# Redesigning a nanobody against *Caenorhabditis briggsae* gpa-13

The target was guanine nucleotide-binding protein alpha-13 subunit (gpa-13) from *Caenorhabditis briggsae*.

Target sequence: GCNSSSLNKLQVPEVRASRSNTPASQKSSDQSYSHIRLLLLGSAESGKTTVLEQVRLLYKQHFTESEYFHRRAFIYHNIFKCIKSLCRAMKMSDIGFADPINMGRSQSIIADEENHYGIFSKELAEKIKCIWADKSMQSLYARRSQFNLNDSAAYFLNNLDKINTLDYKPSDRDLIMAYVPTCGVQNVIFTASNQSFQLFDIGGQKIDRRKWATQYEGIDAIFFCLAISEYDQKMNEDMVTNRLDDALKLLETISEEPMFATTPIYLFLNEIDVFCEKLDVIPLSNYRKDFPGGDQDDALDFMENLAVAALGKRDKSLYRVYRCIAIDTQMMAELLSTVFKDIMKRKR

Starting nanobody, numbered sequentially along the chain: EVQLVESGGGVVQPGGSLRLSCAASGFTFSSYALYWYRQAAGIERELIASISSGGRTNYVDSVKGRFTISRDNSENTMYLQMNSLRAEDTGLYYCARAPYGSSRTAFKLSGTSYDYWGQGTLVTVSS

Structure prediction before any mutation:
């Protein structure tokens, strides 16, 4: 979901500009007939926004200075939230810091309620670096899949000195690795294999989900992102609802929507790396009684079958299923090329 | 950027053994199925063995029991242990990887323009 109160206080122009940057969908009666129109769906943190960023990167869509500034702010925020989450996890564990001085630093981080959308003070940066370098913290991080963390946390924390400079400009990789919430509707117009496409990404607020299917006529294909690693995770909104179950219900709702009855669904089973690492320590059978057991390949097949089951009676010609790691640019380049070719064949 | 580099080829007597290596870079090695192909003179490349991302292996009948495919994800390297070599095993050996999403199965490569191949390593079995 979108944290609009924090964003409002920051007043980051990118968020507001992104919501107003849907001109093709609003003026596209002439232009939409020249574009293949794609709708990107999935819950918050499913990786759907990462897919949009991969399309921007791979198909050479420019980022404005405002967009870089906005994403930089979220990079600082994400670093702070990550180290704070790790400090809380350390506090809840039986394992203390290897360096006792870090306990005080950790308590200071936990107590800090600022959002930190800008460069860290020298004092704060030093606390973060010392905590991150602690051997006990590194041991805790090695179990990161249990916290549903991917490689992005280490990626930014290992580069804090470079990032925490006044003239820091995020690299393309930094933009892919950063989590930036989606508010409103964003879209990208791009060309792949000599065909023009338009990909729409809309915010995943629970209240708005029931209306957006009726707001978008003429969608040629749906990209649905499902984070399969979330089989052990609960929704932040209520801390009761299983995230995977909620995502599967959303998929079922989309598949049954009359407006999309003949619209092909391209299903991206995301975070397969975190999923496979998590299986070693959090058995899938603890959360899915219908899983018969087996190796990682069996578990991946099971998750795929579970997602296909959520599509209900949808004809096999109207969906495709892909396993992916959305932050993996080489994989996504290859996968998206395959997907766009399949979509083009269908339009013939 | 995707690179596959074979090594370990050479000249060996019938009944001998060789171990081929395929060093990979430019992609997340552990997420991909990998393949060994061989090409004898005047013949199209033929699949001889495959290994899934999860470590499941498959072999064509002509090499089953003699060749063993393996992978070391920490070293981004795939191996082919070849035992009881025969004259008909002579050829250029390639490691290969398909573009992601082109096929779900680990057992077959298409000959599409997106397949990734190494340069090959020559194995000669001569009496």
């Amino acid at each position: 979901g979108c944290n609009s109160s924090s964003l409002n206080k920051l007043q980051v122009p990118e968020v507001r500009a992104s919501r107003s940057n849907t001109p093709a969908s609003q003026k596209s009666s002439d232009q939409s007939y020249s574009h293949i129109r794609l709708l990107l769906l999935g819950s918050a943190e499913s990786g759907k926004t990462t897919v949009l960023e991969q399309v921007r990167l791979l198909y050479k869509q420019h980022f404005t200075e405002s967009e870089y500034f906005h994403r930089r702010a979220f990079i600082y925020h994400n670093i702070f939230k990550c180290i704070k989450s790790l400090c809380r996890a350390m506090k809840m564990s039986d394992i203390g810091f290897a360096d006792p001085i870090n306990m005080g630093r950790s308590q200071s981080i936990i107590a800090d309620e600022e959002n930190h959308y800008g460069i860290f003070s020298k004092e704060l940066a030093e606390k973060i670096k010392c905590i991150w370098a602690d051997k006990s913290m590194q041991s805790l991080y090695a179990r990161r899949s249990q916290f549903n963390l991917n490689d992005s946390a280490a990626y930014f924390l290992n580069n804090l000195d470079k990032i925490n400079t006044l003239d820091y400009k995020p690299s393309d990789r930094d933009l892919i690795m950063a989590y930036v919430p989606t508010c409103g509707v964003q879209n990208v117009i791009f060309t792949a294999s000599n065909q023009s496409f338009q990909l729409f990404d809309i915010g995943g607020q629970k209240i708005d989900r029931r209306k957006w299917a009726t707001q978008y006529e003429g969608i040629d294909a749906i990209f649905f992102c499902l984070a399969i690693s979330e089989y052990d995770q609960k929704m932040n909104e209520d801390m009761v609802t299983n995230r995977l179950d909620d995502a599967l219900k959303l998929l079922e709702t989309i598949s049954e929507e009359p407006m999309f009855a003949t619209t092909p669904i391209y299903l991206f089973l995301n975070e397969i790396d975190v999923f496979c690492e998590k299986l070693d320590v959090i058995p899938l059978s603890n959360y899915r009684k219908d899983f018969p057991g087996g190796d990682q390949d069996d578990a991946l097949d099971f998750m795929e079958n579970l997602a296909v089951a959520a599509l209900g009676k949808r004809d096999k010609s109207l969906y495709r299923v892909y396993r992916c790691i959305a932050i993996d640019t080489q994989m996504m380049a290859e996968l998206l090329s395959t997907v766009f070719k399949d979509i083009m064949k269908r339009k013939r | 950027e995707v690179q596959l580099v074979e090594s370990g080829g050479g000249v060996v007597q019938p009944g001998g053994s060789l171990r081929l290596s395929c060093a990979a870079s430019g992609f997340t090695f552990s997420s991909y199925a990998l393949y060994w192909y061989r090409q004898a003179a005047g013949i199209e490349r033929e699949l001889i063995a495959s290994i899934s991302s999860g470590g499941r292996t498959n072999y064509v009948d002509s090499v089953k029991g003699r060749f063993t495919i393996s992978r070391d994800n920490s070293e981004n390297t795939m191996y082919l242990q070849m035992n009881s070599l025969r004259a008909e095993d002579t050829g250029l050996y390639y490691c290969a990887r398909a573009p992601y999403g082109s096929s779900r199965t680990a057992f077959k490569l298409s000959g599409t323009s997106y397949d990734y191949w190494g340069q090959g390593t020559l194995v000669t079995v001569s009496s």

All structures and substitution effects described here were predicted by computation, not measured.

## Design 1: P99K

In the binder's CDR3, P99 rested against target E334. The substitution P99K was strongly disfavored by the calculation and was discarded. No reliable binding arrangement emerged, so contacts could not explain the result. Proline restricts the backbone and may have held the loop in shape.

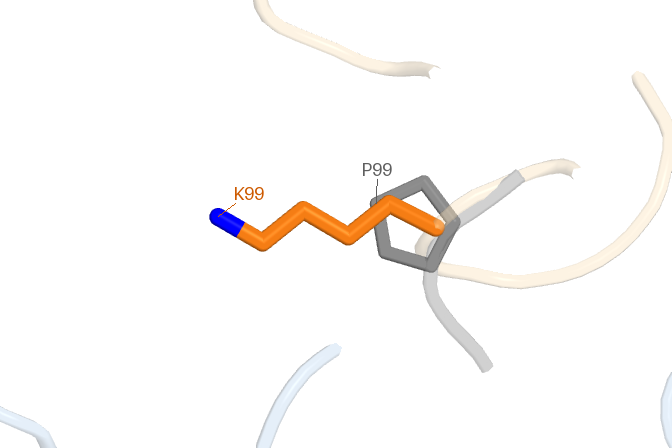
P99K, with the old binder overlaid on the new pose, the old side chain gray and the new one orange; target residues, otherwise blue, are too distant to appear. In every panel, a dashed line is a polar contact in that particular model; only those that persist from model to model count as bonds in the text.

## Design 2: R56S, Y100S and K108E

In CDR2, R56 formed salt bridges with target D295, D297 and D298. In CDR3, Y100 lay against target R323, M331 and L335, while K108 had no stable contact. Together, R56S, Y100S and K108E probably lowered predicted affinity, and the starting sequence was retained.

The binder shifted. Its S56 hydrogen-bonded to target D295 and D297, S100 met M331, E334 and L335, and R104 lost its salt bridge to E304. Weaker charge pairing with this acidic surface was a plausible cause, although no substitution could be blamed individually.

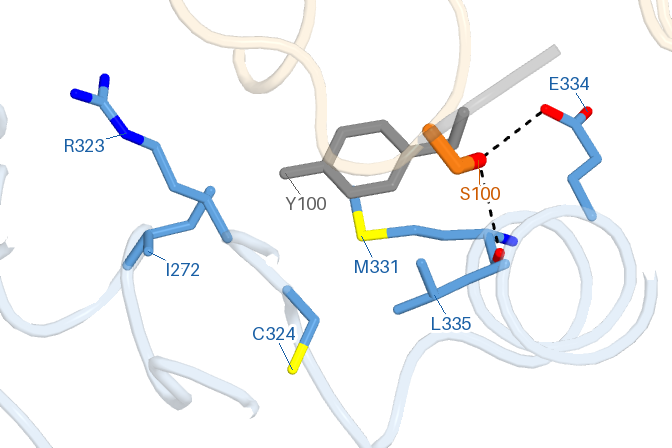
Y100S beside target R323, M331, E334 and L335.

## Design 3: S103T

S103T added a methyl group to a CDR3 residue that had no consistent target partner. It was predicted to be harmless but offered no advantage, and was not kept. The T103 backbone hydrogen-bonded to target R323, while binder R56 lost its salt bridges to D295 and D297. Gains and losses may have canceled.

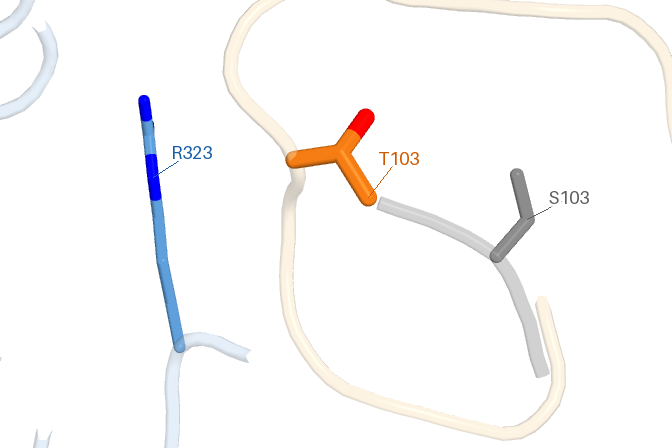
S103T near target R323, with the old binder overlaid on the new pose.

## Design 4: A33W

A33W put tryptophan in place of a CDR1 alanine that made no lasting target contact. The design underperformed the starting nanobody in silico by a wide margin and was dropped. It could not be placed on the target with confidence. Possibly the large ring crowded neighboring loops, but no contacts were available to support that explanation.

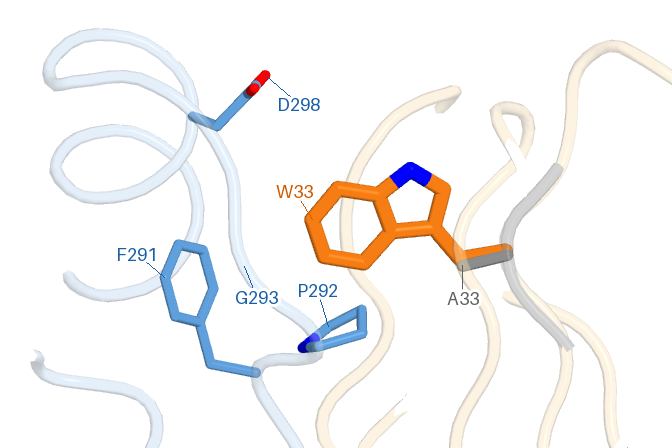
A33W with target F291, P292, G293 and D298, the old binder overlaid on the new pose.

## Design 5: Y100T, S103T and S113E

Y100T, S103T and S113E all fell in CDR3. Of the original residues, only Y100 engaged the target steadily, contacting R323, M331, E334 and L335. Predicted affinity was much higher, and this became the best design so far.

In a shifted pose, T100 packed against target M331, E334 and L335 and hydrogen-bonded to E334. Binder T103 settled against target E304 and V321, and G101 formed a backbone-to-backbone hydrogen bond with R323. Binder E113 found no stable partner. A smaller residue at position 100 may have let the loop approach the target strand containing R323. Since S103T alone had been neutral, the gain apparently required at least one of the other substitutions.

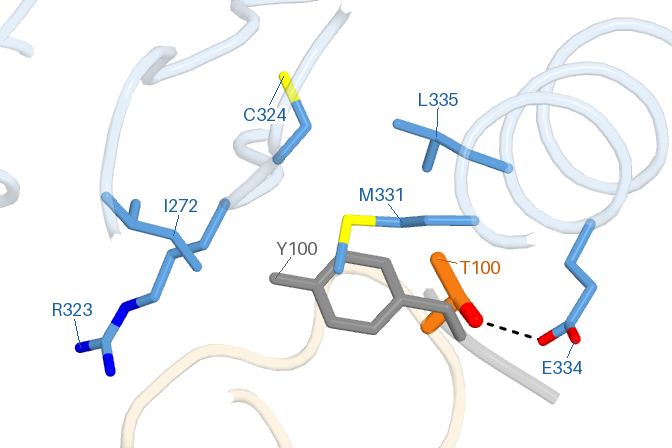
Y100T among target I272, R323, M331, E334 and L335.

## Design 6: S31Y

In CDR1, S31 only grazed target I272, I325 and M331. S31Y left predicted affinity essentially unchanged and was not adopted. The tyrosine reached target D273, I325 and M331, and binder R104 gained a salt bridge to D301. There appeared to be room for a ring, but added contact brought no clear benefit.

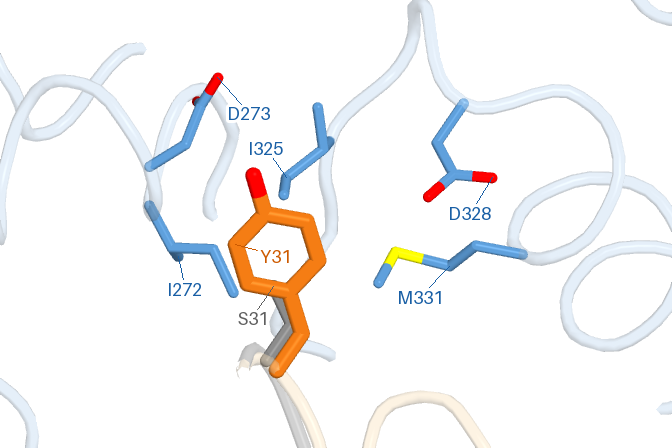
S31Y near target I272, D273, I325 and M331.

## Design 7: T100M and R104S

Binder T100 contacted target M331, E334 and L335, while R104 leaned on D301 and hydrogen-bonded to N305. With T100M and R104S, the design matched the best design so far in silico and did not replace it.

M100 packed against target R323, M331 and L335 but lacked the hydrogen bond to E334. Binder S104 hydrogen-bonded to target D301, E304 and R323. The backbone pairing moved from binder G101 and target R323 to binder S102 and target V321, suggesting that the loop had found a comparable alternative fit.

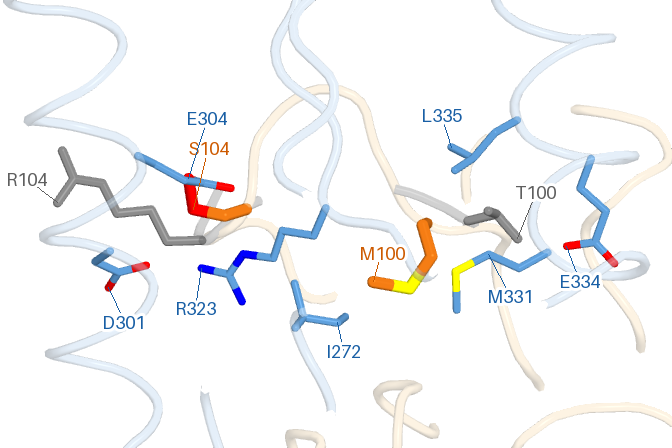
T100M and R104S with target D301, E304, R323, M331, E334 and L335.

## Design 8: T100S

T100S removed a methyl group beside target M331, E334 and L335, preserving the hydroxyl. The calculation favored it, making this the best design so far.

Serine kept the same packing partners and the hydrogen bond to E334. Elsewhere, binder R104 and E113 gained salt bridges to target D301 and K341, respectively, and binder Y114 met E334. The smaller side chain probably let the surrounding loop settle more comfortably. This also hinted that S100 had not been the problem in Design 2, although the backgrounds differed.

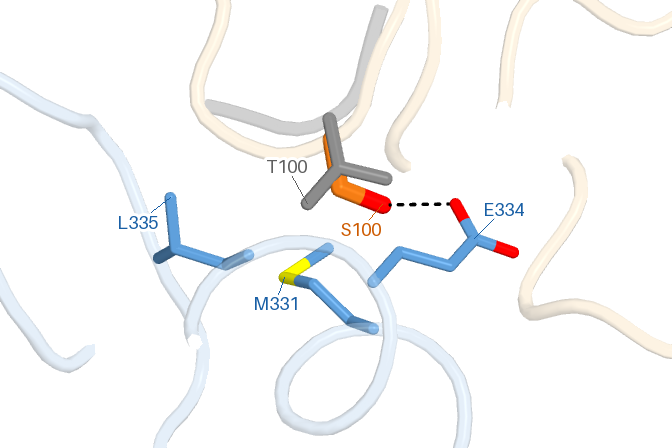
T100S beside target M331, E334 and L335.

## Design 9: S53T, S102T and D115Q

In CDR2, S53 brushed target Q296. In CDR3, S102 brushed target R323, and D115 had no regular partner. The combination of S53T, S102T and D115Q was predicted to be neutral and was set aside.

Both threonines stayed marginal, and Q115 remained unengaged. Hydrogen bonds appeared elsewhere, including between binder Y116 and target E334, but the salt bridges gained in Design 8 disappeared, perhaps offsetting them.

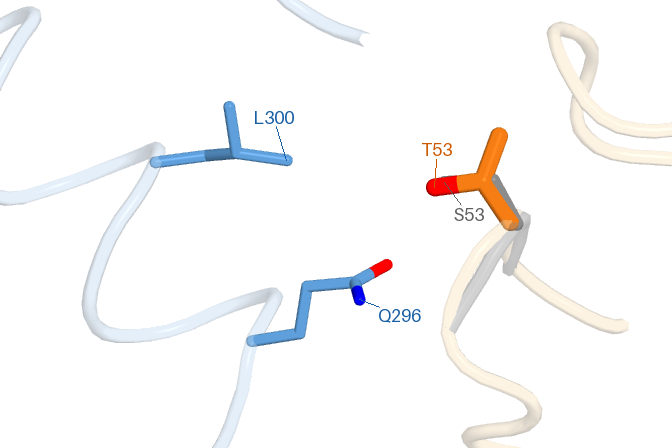
S53T near target Q296 and L300.

## Design 10: R104W

R104W replaced the CDR3 arginine that paired with target D301 and E304. Predicted affinity was about the same, and arginine was retained. Tryptophan merely skimmed target R323, and binder T103 lost its packing against E304 and V321. The contacts did not explain this tolerance, but together with Design 7, it suggested that a positive charge at position 104 was dispensable.

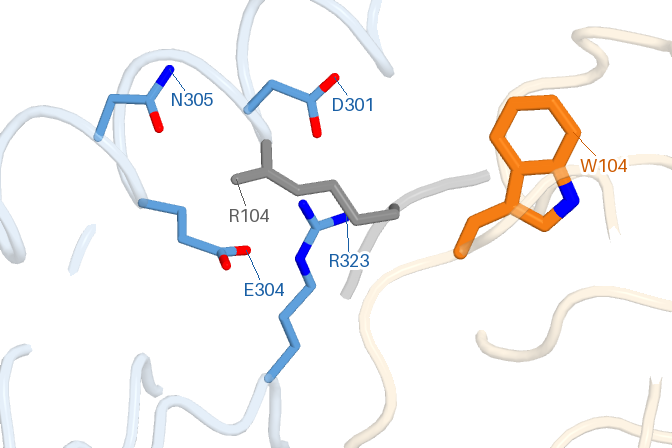
R104W with target D301, E304, N305 and R323.

## Design 11: S30R, S31Y and T112S

S30R and S31Y in CDR1 were combined with T112S in CDR3. Beforehand, S31 lightly touched target I325 and M331, while S30 and T112 had no persistent contacts. The design slightly outperformed the best design so far in silico, and all three substitutions were carried forward.

Y31 packed against target D273 and I325, whereas R30 and S112 remained unengaged. The ring offered the most visible explanation, but S31Y alone had been neutral in Design 6, so the small gain could not be assigned to it.

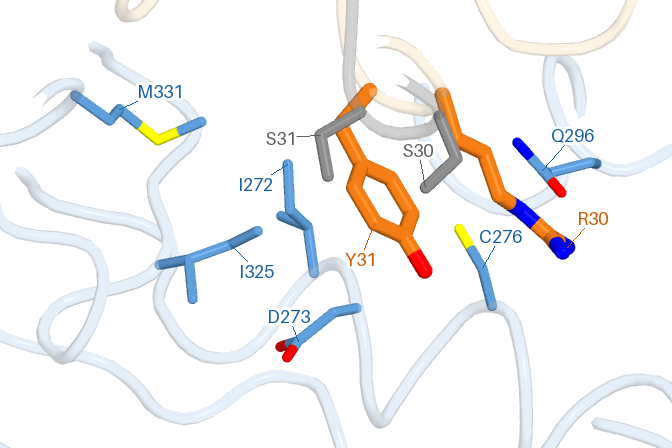
S31Y and S30R with target D273, C276, Q296, I325 and M331.

## Design 12: K108Q and G111P

K108Q and G111P altered CDR3 residues that lacked stable target contacts. The pair was predicted to be harmless but not helpful, and was not kept. Neither new residue engaged the target. Binder Y116 gained a hydrogen bond to target Q330, while R104 lost its salt bridge to D301 and D115 approached the like-charged E334. This stretch of loop seemed to tolerate both charge removal and a stiffer backbone.

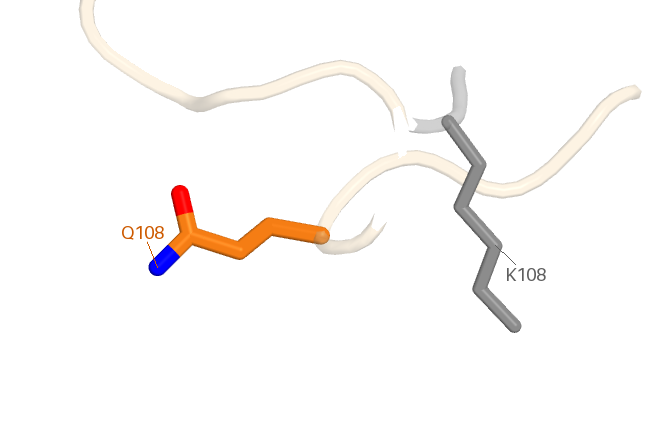
K108Q, with the old binder overlaid on the new pose and no target residue near enough to show.

## Design 13: G54K, K108Q and G111P

Here K108Q and G111P, at the same noncontacting positions, were joined by G54K in CDR2, where glycine made glancing contact with target Q296 and D297. Predicted affinity was lower, and the design was rejected.

K54 lay against target Q296 without forming a salt bridge. Binder R30 gained one to target D151, while R104 again lost its bridge to D301. Because the other two substitutions had been neutral together, G54K was the likely cause. The contacts gave no clear reason, but CDR2 may have needed glycine's small size or backbone freedom.

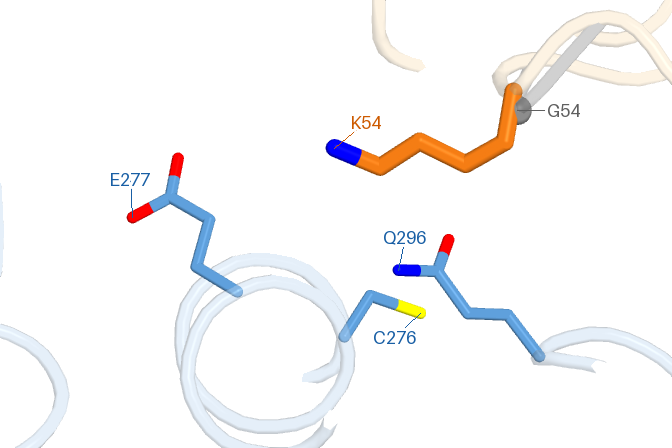
G54K near target C276, E277 and Q296, with the old binder overlaid on the new pose.

## Design 14: S100T, K108Q and G111P

S100T restored threonine where serine had contacted target M331, E334 and L335, again accompanied by K108Q and G111P away from the interface. The calculation showed no clear preference, and the best design so far stood.

T100 kept serine's contacts, although binder T103 lost its packing against target Y322 and R104 its salt bridge to D301. Serine's advantage in Design 8 may therefore have depended on the surrounding sequence.

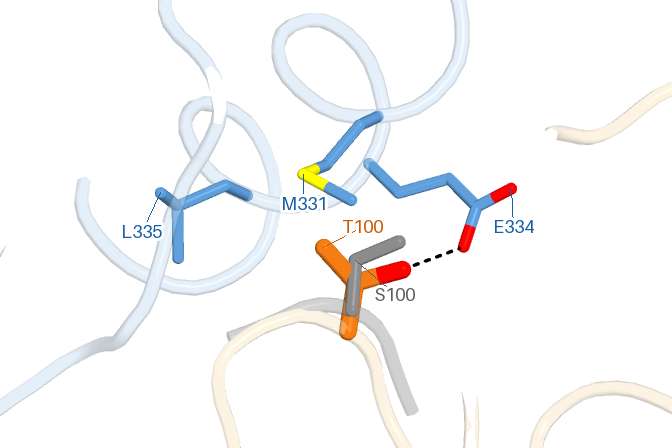
S100T beside target M331, E334 and L335.

## What the predictions favored

Design 11 was the best overall, with a confidently modeled interface and much higher predicted affinity than the starting nanobody. It carried S30R, S31Y, Y100S, S103T, T112S and S113E.

Final sequence: EVQLVESGGGVVQPGGSLRLSCAASGFTFRYYALYWYRQAAGIERELIASISSGGRTNYVDSVKGRFTISRDNSENTMYLQMNSLRAEDTGLYYCARAPSGSTRTAFKLSGSEYDYWGQGTLVTVSS

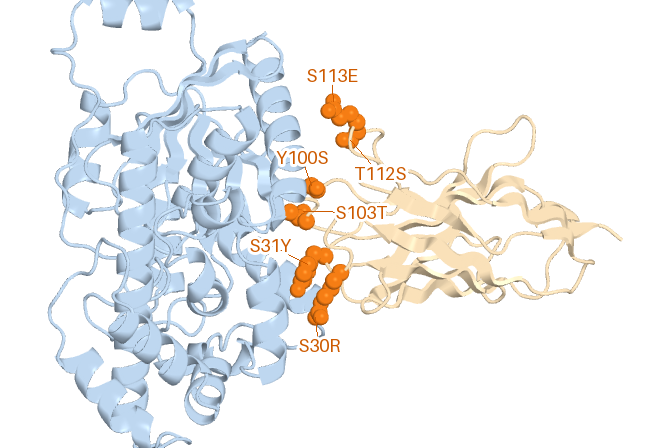
The final complex, with the target pale blue, the binder pale orange and side chains that differ from the start as orange spheres.

The predictions favored a small, hydroxyl-bearing residue at binder position 100, against the target helix carrying M331, E334 and L335. Serine did at least as well as threonine, and methionine was tolerated alongside R104S. In the favored arrangement, binder G101 and T103 lay along the target strand from V321 to R323, and R97 paired with E334. Binder position 104 was permissive despite its salt bridges.

Outside CDR3, the best design kept R56 against the target's acidic D295, D297 and D298, and placed aromatic Y31 and Y32 against target D273, I325 and M331. Binder T28 and S52 supplied hydrogen bonds to target D328 and D297, although neither was varied.

The calculations argued most strongly against lysine in place of binder P99 and tryptophan in place of A33. More tentatively, they favored keeping glycine at position 54 and a positive side chain at position 56.